Mutating a nanobody against a Sphingomonas DUF6916 protein

The target is a DUF6916 domain-containing protein from an unclassified Sphingomonas, or possibly one domain of it: MTVKFELTTFAPHVGTVFEATAHGYDEVLTLVEARPSRRAIEGADGQPFSLLLQGRRTDLYFNSGLVTLHHAVLGTMELAISPLGPRPDGTFEYQIVFN

The starting binder is a 120-residue nanobody: QVQLQESGGGLVQPGGSLRLSCAASGSSLNFRTEGWYRQAPGKQREQVATINKDGVPFYADSVKGRFTISRDNAKNTVYLQMNSLKPEDTAVYYCNALHRETPYITLPSWGQGTQVTVSS

A model of the two together, with the target as the first chain:
Amino acid sequence: MTVKFELTTFAPHVGTVFEATAHGYDEVLTLVEARPSRRAIEGADGQPFSLLLQGRRTDLYFNSGLVTLHHAVLGTMELAISPLGPRPDGTFEYQIVFN
Amino acid sequence: QVQLQESGGGLVQPGGSLRLSCAASGSSLNFRTEGWYRQAPGKQREQVATINKDGVPFYADSVKGRFTISRDNAKNTVYLQMNSLKPEDTAVYYCNALHRETPYITLPSWGQGTQVTVSS
Repeated sequence: MTVKFELTTFAPHVGTVFEATAHGYDEVLTLVEARPSRRAIEGADGQPFSLLLQGRRTDLYFNSGLVTLHHAVLGTMELAISPLGPRPDGTFEYQIVFN
Repeated sequence: QVQLQESGGGLVQPGGSLRLSCAASGSSLNFRTEGWYRQAPGKQREQVATINKDGVPFYADSVKGRFTISRDNAKNTVYLQMNSLKPEDTAVYYCNALHRETPYITLPSWGQGTQVTVSS
């Protein structure tokens, strides 16, 4: 049995927050964007997509890896995030990719 | 602890050049990303240029073609060469480095800042 996430799972929740935890650290990630990926190749199954998330902390950021995310509507999930780097205000952007 | 020290700021006429230096000292100087940010009075801090561990630079649109970031690993120093300076480049310039604290967490370090003033 597999959990299937689709772009439509997340798109209604743009602008809402996920509470992220990993290894004793925490962050609040705002879902800024959910978009289809342009990596579709001939014969590819389904629509790959990505999420762009913005943290609130300026004093640390998560490295690439699994984090536990809690969302008020979507519940709890464990997803791999990748840091994209600091924004001008010192908060950090992250990406989650679904293939 | 990582310490970052900026130098090279000052007064310059429009069209002039300056080179900023950011010397790093301390333990664990294998940074993931280093860069320069600036803040003019009454404005938010903005990214100017960054360089990653592979030497790939990124520049804000407002400085592309005029500023060049580089790194000297032997000296643990990052440079910002600023050419064709304009009055709107006037700001305090801050050095930043992102260093891996644990396998799970990266921390930023900031310098104290160096003033750049471009005026006639």

The site on the target takes in Ala22, His23 and Tyr25, the stretch from Thr58 to Val67, Ile81, and most of the segment from Pro86 to Phe92. It mixes strands and loops. Numbering runs sequentially along each chain and follows no antibody scheme. All structures and binding outcomes here are computed, with no measured affinities behind them.

Each variant is made from the best nanobody so far, which we call the template. At first that is the starting sequence, which cannot be placed on the target with confidence.

The first variant changes tyrosine 104 to methionine in CDR3, the nanobody's third binding loop. With methionine in place, the target is predicted to be engaged less well than by the template. Neither molecule has a reliable pose, so there are no contacts to explain the difference.

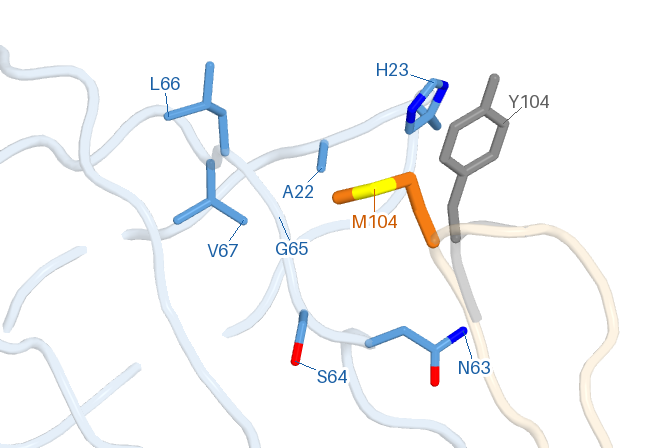
Tyrosine 104 to methionine, with the old side chain in gray, the new one in orange, and target residues including His23, Asn63 and Gly65 in blue. In every panel, a dashed line is a polar contact in that particular model; only those that persist from model to model count as bonds in the text.

The next variant combines asparagine 30 to arginine in CDR1 with threonine 102 to asparagine and tyrosine 104 to glycine in CDR3. When these are introduced, predicted binding is weakened. The pose remains uncertain, and no single mutation can be blamed.

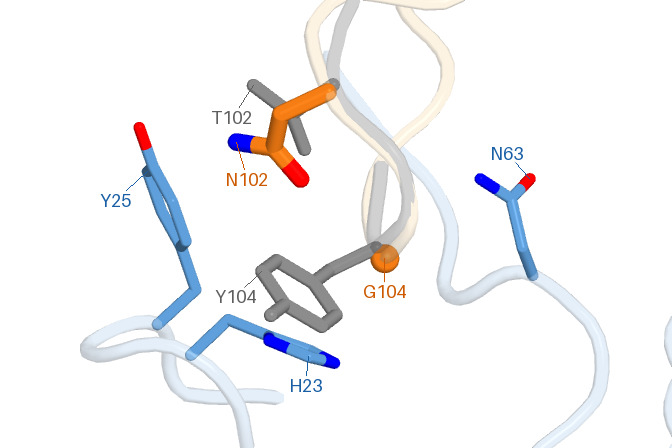
Tyrosine 104 to glycine and threonine 102 to asparagine, with target His23, Tyr25 and Asn63.

Also in CDR3, we have proline 103 to glycine. Following this mutation, the modelled complex shows impaired binding. Trading the most constrained residue for the most flexible may make the loop costlier to order, though there is no dependable structure to check this against.

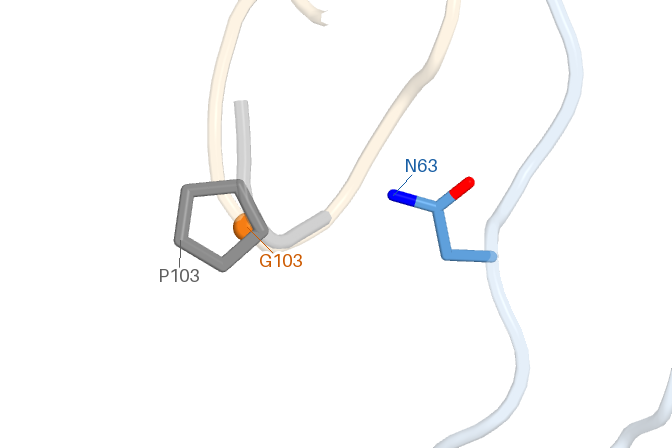
Proline 103 to glycine, with target Asn63.

Threonine 102 to asparagine is then tried alone. The binder bearing it is predicted to stick better than the template, and takes its place. A credible pose now emerges, in which Asn102 hydrogen-bonds to target Tyr25 and, through its backbone, to target Asn63. The amide reaches farther than threonine's hydroxyl, which may help locate the loop.

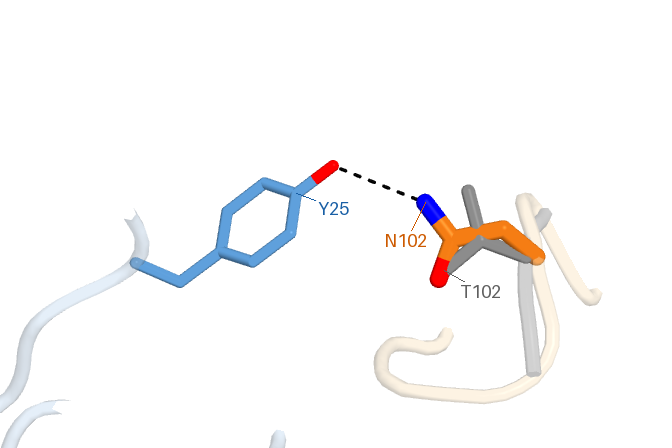
Threonine 102 to asparagine, with target Tyr25.

The next variant changes tyrosine 104 to methionine, threonine 106 to valine and proline 108 to valine. In the template, Tyr104 rests against target His23 and pairs its backbone with that of target Asn63. Thr106 lies on target Tyr61, pairs with its backbone and hydrogen-bonds to Asn63, while Pro108 touches target Asp59 and Phe92. With these mutations in place, the target is predicted to be engaged better, and all three are kept.

Met104 retains the backbone bond and spreads across target Ala22, His23, Phe62, Asn63 and Gly65. Val106 holds on to target Tyr61, and Val108 adds contact with target Leu60 and a backbone bond to Asp59. Binder Asn102 loses its bonds as Glu101 takes over at target Tyr25. The backbones of binder 104, 106 and 108 now pair with target 63, 61 and 59, as an antiparallel strand would. Proline lacks an amide hydrogen, so replacing it plausibly extends this pairing, although the credit cannot be divided. Recall that Met104 alone was unfavorable in the starting sequence: either its context matters or its companions outweigh it.

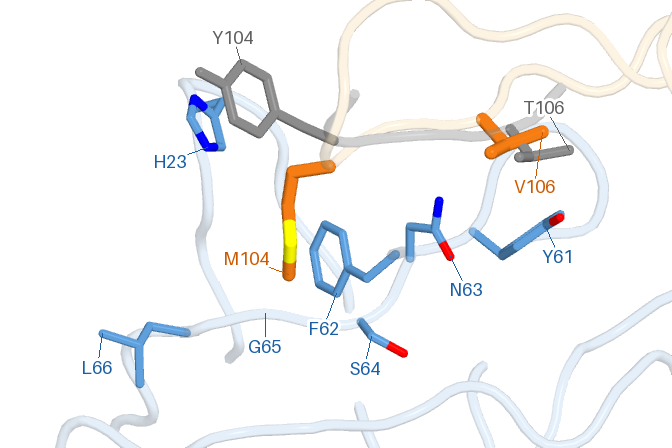
Tyrosine 104 to methionine and threonine 106 to valine, with target residues including His23, Tyr61, Phe62 and Asn63.

Along the same stretch come methionine 104 to isoleucine, isoleucine 105 to tyrosine and leucine 107 to arginine. Met104 covers the patch just described, Ile105 sits against target Tyr25 and Phe62, and Leu107 against target Leu60. When these are introduced, predicted binding is greatly weakened and the pose becomes unreliable. A bulky ring and a charge may both suit this hydrophobic surface poorly, and isoleucine lacks methionine's reach.

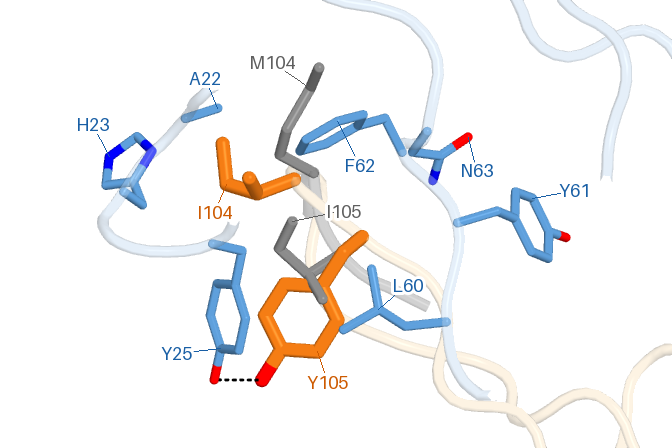
Methionine 104 to isoleucine and isoleucine 105 to tyrosine, with target residues including His23, Tyr25 and Phe62.

Proline 103 to glutamate alters a residue whose backbone hydrogen-bonds to target Asn63. Following the mutation, computed binding is essentially unchanged, and the template stays. Glu103 only grazes that asparagine, while binder Arg32 and Gln47 gain hydrogen bonds to target Tyr61 and Pro88, respectively. The proline ring seems dispensable here, despite the earlier result with glycine.

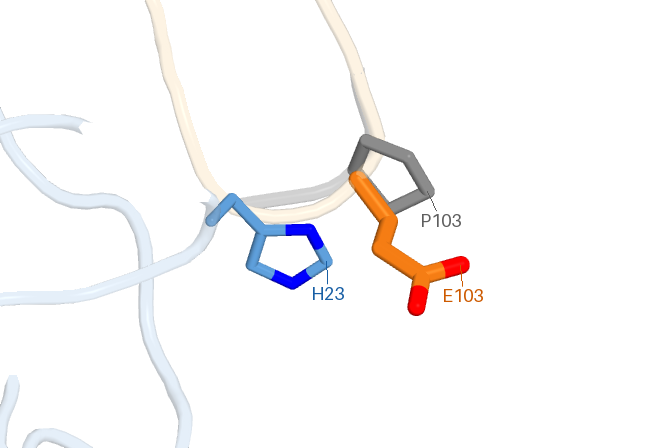
Proline 103 to glutamate, with target His23.

Isoleucine 105 to leucine moves a methyl branch in the side chain that meets target Tyr25 and Phe62. The binder bearing it is expected to stick less well than the template. Leu105 keeps both partners and also reaches target Leu60, but binder Glu101 loses its hold on target Tyr25. Shape seems to matter beyond hydrophobicity, perhaps because isoleucine's beta branch favors an extended backbone.

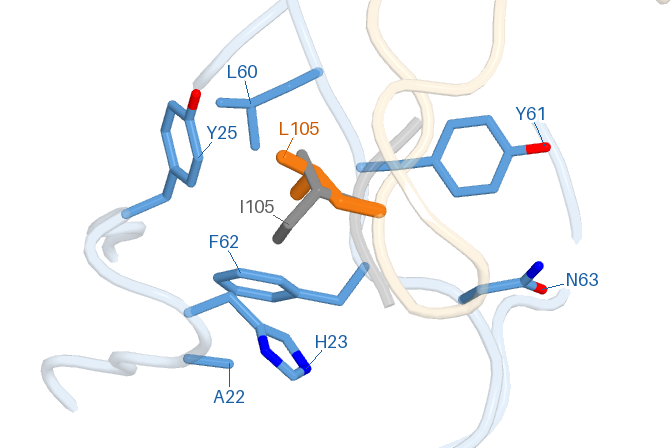
Isoleucine 105 to leucine, with target residues including Tyr25, Leu60 and Phe62.

Isoleucine 105 to leucine is next combined with asparagine 102 to threonine and leucine 107 to isoleucine. By now Asn102 only brushes target His23, while Leu107 leans on target Leu60. With these in place, modelled engagement is poorer than with the template. Thr102 finds no lasting partner, Ile107 only skims target Asp59 and Leu60, and binder Glu101 again lets go of target Tyr25. Leu105 alone could account for the decline.

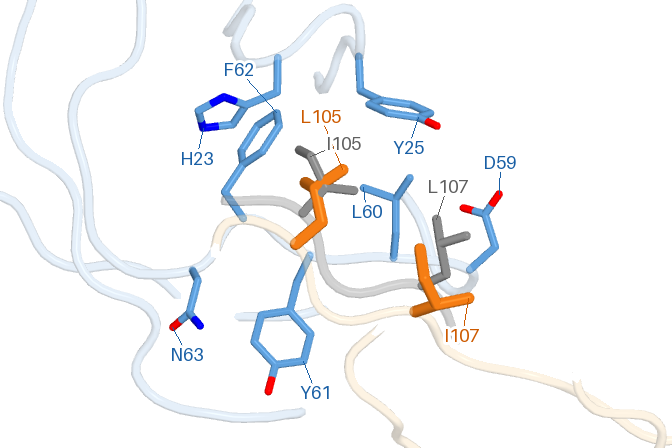
Isoleucine 105 to leucine and leucine 107 to isoleucine, with target residues including Tyr25, Asp59, Leu60 and Phe62.

Valine 106 to isoleucine enlarges the residue that lies on target Tyr61 and pairs with its backbone. When it is introduced, predicted binding is left about the same, so valine stays. Ile106 preserves those interactions and also touches target Asn63. There appears to be room for the extra carbon but little reward.

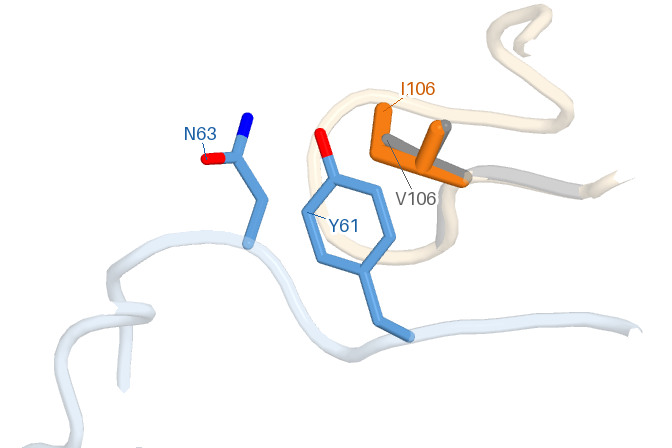
Valine 106 to isoleucine, with target Tyr61 and Asn63.

Another variant changes glutamate 101 to aspartate, valine 106 to asparagine and leucine 107 to proline. Glu101 lies against target Tyr25 and hydrogen-bonds to it, and the other two meet target Tyr61 and Leu60. Following these mutations, the modelled complex shows improved binding, and this becomes the template.

The local contacts do not explain the gain. Asp101 has no steady partner, Asn106 does what valine did, and Pro107 makes only glancing contact with the target strand. In the binder's framework, however, Tyr37 now meets target Gly90, and Gln47 settles against target Pro88 with a bond between their backbones. The nanobody as a whole may be better seated.

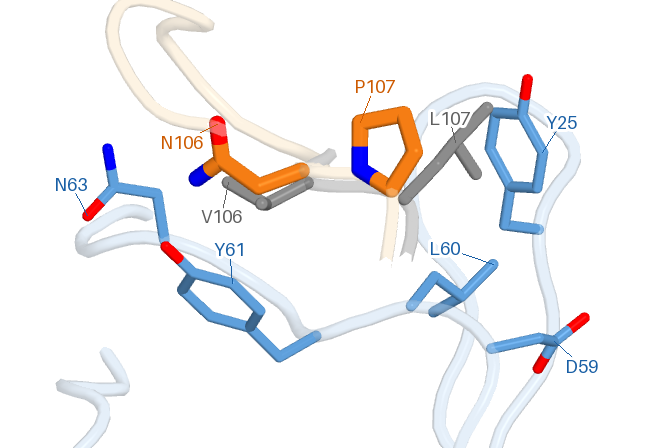
Valine 106 to asparagine and leucine 107 to proline, with target residues including Asp59, Leu60 and Tyr61.

Next come threonine 33 to arginine in CDR1, and leucine 98 to alanine and proline 107 to leucine in CDR3. Thr33 has no stable contact, Leu98 touches target Tyr61, Pro86 and Phe92, and Pro107 skims the strand. The binder bearing these mutations is predicted to stick better, and all are carried forward.

Arg33 reaches target Pro86, while the smaller Ala98 keeps only Tyr61. The restored Leu107 lies against target Tyr25 and Leu60, and binder Asp101 gains a hydrogen bond to that tyrosine. Refilling the hydrophobic patch may outweigh the backbone bonds lost by binder His99 and Asn102, but no mutation is tested separately.

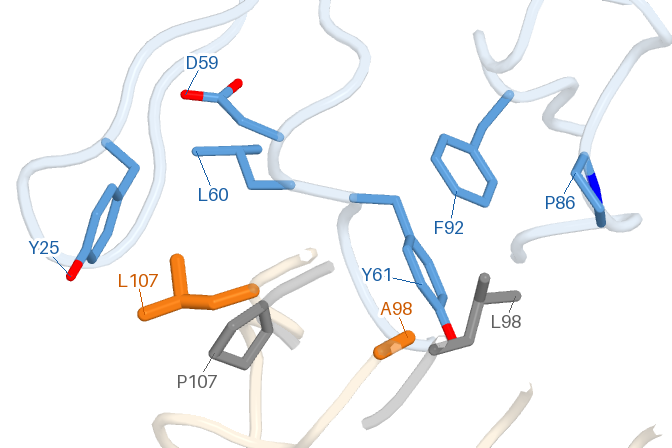
Leucine 98 to alanine and proline 107 to leucine, with target residues including Tyr25, Leu60, Tyr61 and Pro86.

We then have aspartate 101 to leucine, proline 103 to glutamate and asparagine 106 to valine. Asp101 hydrogen-bonds to target Tyr25, the Pro103 backbone to target Asn63, and Asn106 to both Asn63 and the backbone of target Tyr61. With these in place, the target is predicted to be engaged better, giving a new template.

Leu101 now rests on target Tyr25, Glu103 keeps the backbone bond and adds contact with target His23, and Val106 stays paired while touching target Tyr61 and Asn63. Nonpolar contact seems to serve at least as well as exposed side-chain hydrogen bonds, which must compete with water. Glu103 was neutral alone in an earlier template, so its share is uncertain.

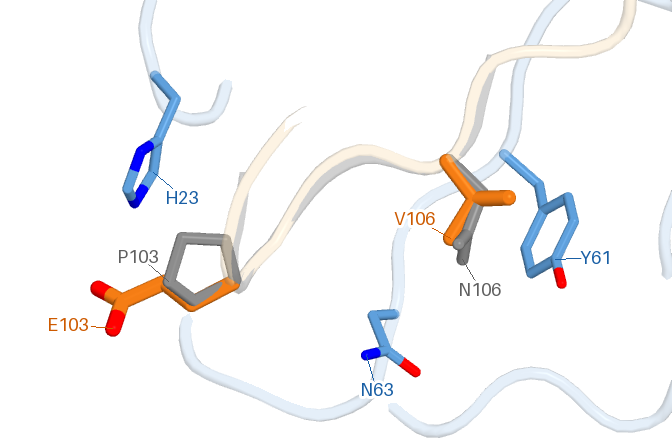
Asparagine 106 to valine and proline 103 to glutamate, with target His23, Tyr61 and Asn63.

The next variant changes isoleucine 105 to leucine, leucine 107 to asparagine and valine 108 to asparagine. Ile105 and Leu107 cover target Tyr25, Phe62 and Leu60, while Val108 pairs with target Asp59 and touches Tyr61 and Phe92. When these are introduced, predicted binding is severely weakened, and no trustworthy pose remains. Burying polar amides against hydrophobic side chains probably adds to the cost already seen for Leu105.

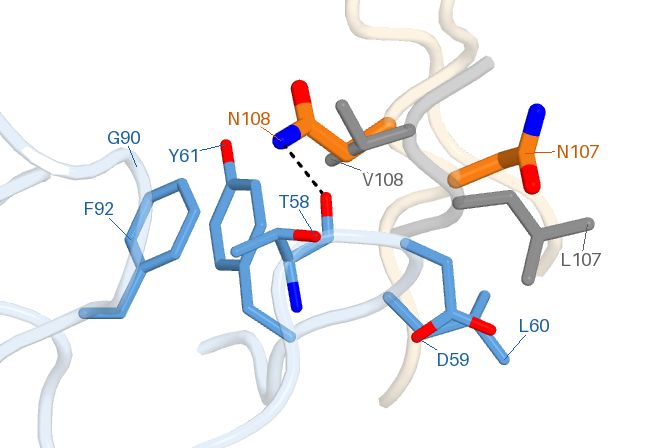
Valine 108 to asparagine and leucine 107 to asparagine, with target residues including Asp59, Leu60, Tyr61 and Phe92.

Arginine 32 to histidine in CDR1 comes with isoleucine 105 to phenylalanine and valine 108 to methionine. Arg32 only brushes target Tyr61 and Asn63, and the other two sit as just described. Following these mutations, computed binding is badly impaired, and the nanobody cannot be placed reliably. Both CDR3 replacements are hydrophobic, so their greater size or loss of beta branching may be responsible.

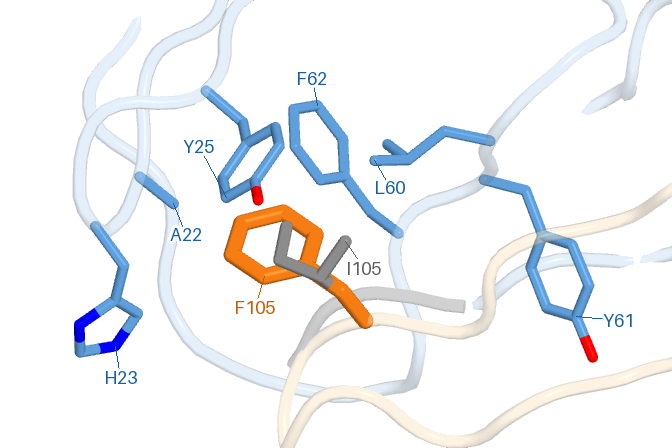
Isoleucine 105 to phenylalanine, with target residues including Tyr25, Leu60 and Phe62.

Another variant combines arginine 32 to lysine, leucine 101 to valine and leucine 107 to phenylalanine. Arg32 is at the fringe of the interface, Leu101 on target Tyr25 and Leu107 on target Leu60. The binder bearing these is predicted to stick far less well than the template. Lys32 remains peripheral, Val101 loses steady contact, and Phe107 touches both target Leu60 and Tyr25. Valine may be too short and phenylalanine too bulky, though the contacts hardly explain so large a drop.

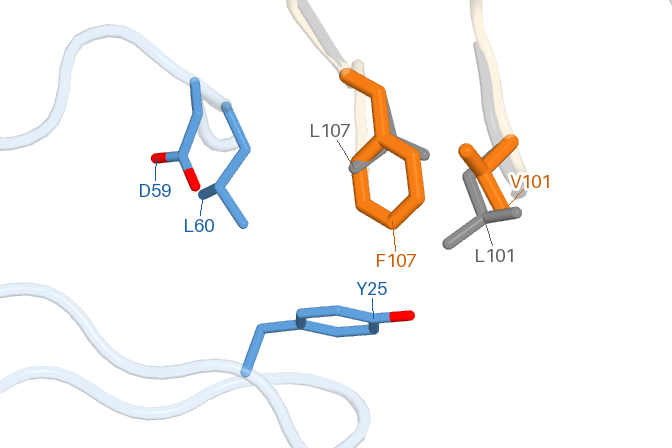
Leucine 107 to phenylalanine and leucine 101 to valine, with target Tyr25, Asp59 and Leu60.

The best design is therefore the standing template, which differs from the start by Arg33, Ala98, Leu101, Asn102, Glu103, Met104, Val106 and Val108. It has a confidently modelled interface and is predicted to bind far better than the starting nanobody.

Its sequence is: QVQLQESGGGLVQPGGSLRLSCAASGSSLNFRREGWYRQAPGKQREQVATINKDGVPFYADSVKGRFTISRDNAKNTVYLQMNSLKPEDTAVYYCNAAHRLNEMIVLVSWGQGTQVTVSS

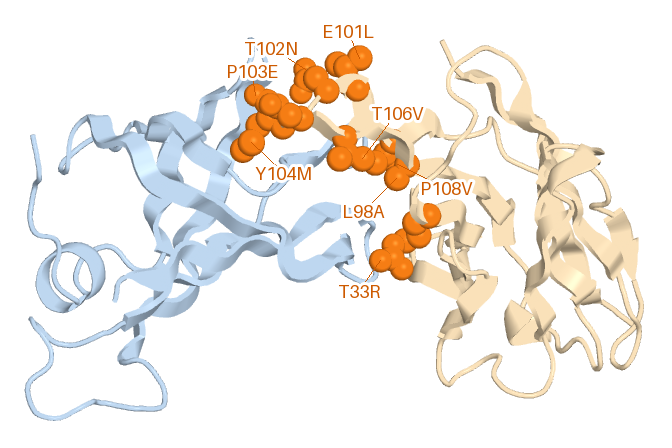
The final complex, with the target in pale blue, the binder in pale orange and the side chains that differ from the start as orange spheres.

What the predictions favor against this target is a CDR3 that lies alongside it as an extra strand, with the backbones of binder 104, 106 and 108 paired to target Asn63, Tyr61 and Asp59. The preferred side chains are mostly nonpolar and of moderate size: leucine at 101 for target Tyr25, flexible methionine at 104 for the patch around target His23, isoleucine at 105 for target Tyr25 and Phe62, leucine at 107 for target Leu60, and valine at 108 for target Tyr61 and Phe92. Position 106 is more forgiving, accepting valine, isoleucine or asparagine with its backbone pairing intact. Framework Tyr37, Gln47 and Trp110 complete the interface at target Gly90, Pro88 and Thr58.

The predictions argue against replacing Ile105, even with leucine, and, in the starting loop at least, against glycine at 103. On the weaker evidence of combined mutations, they also disfavor aromatic rings at 105 or 107, charged or polar residues at 107, asparagine or methionine at 108, and shortening Leu101 to valine.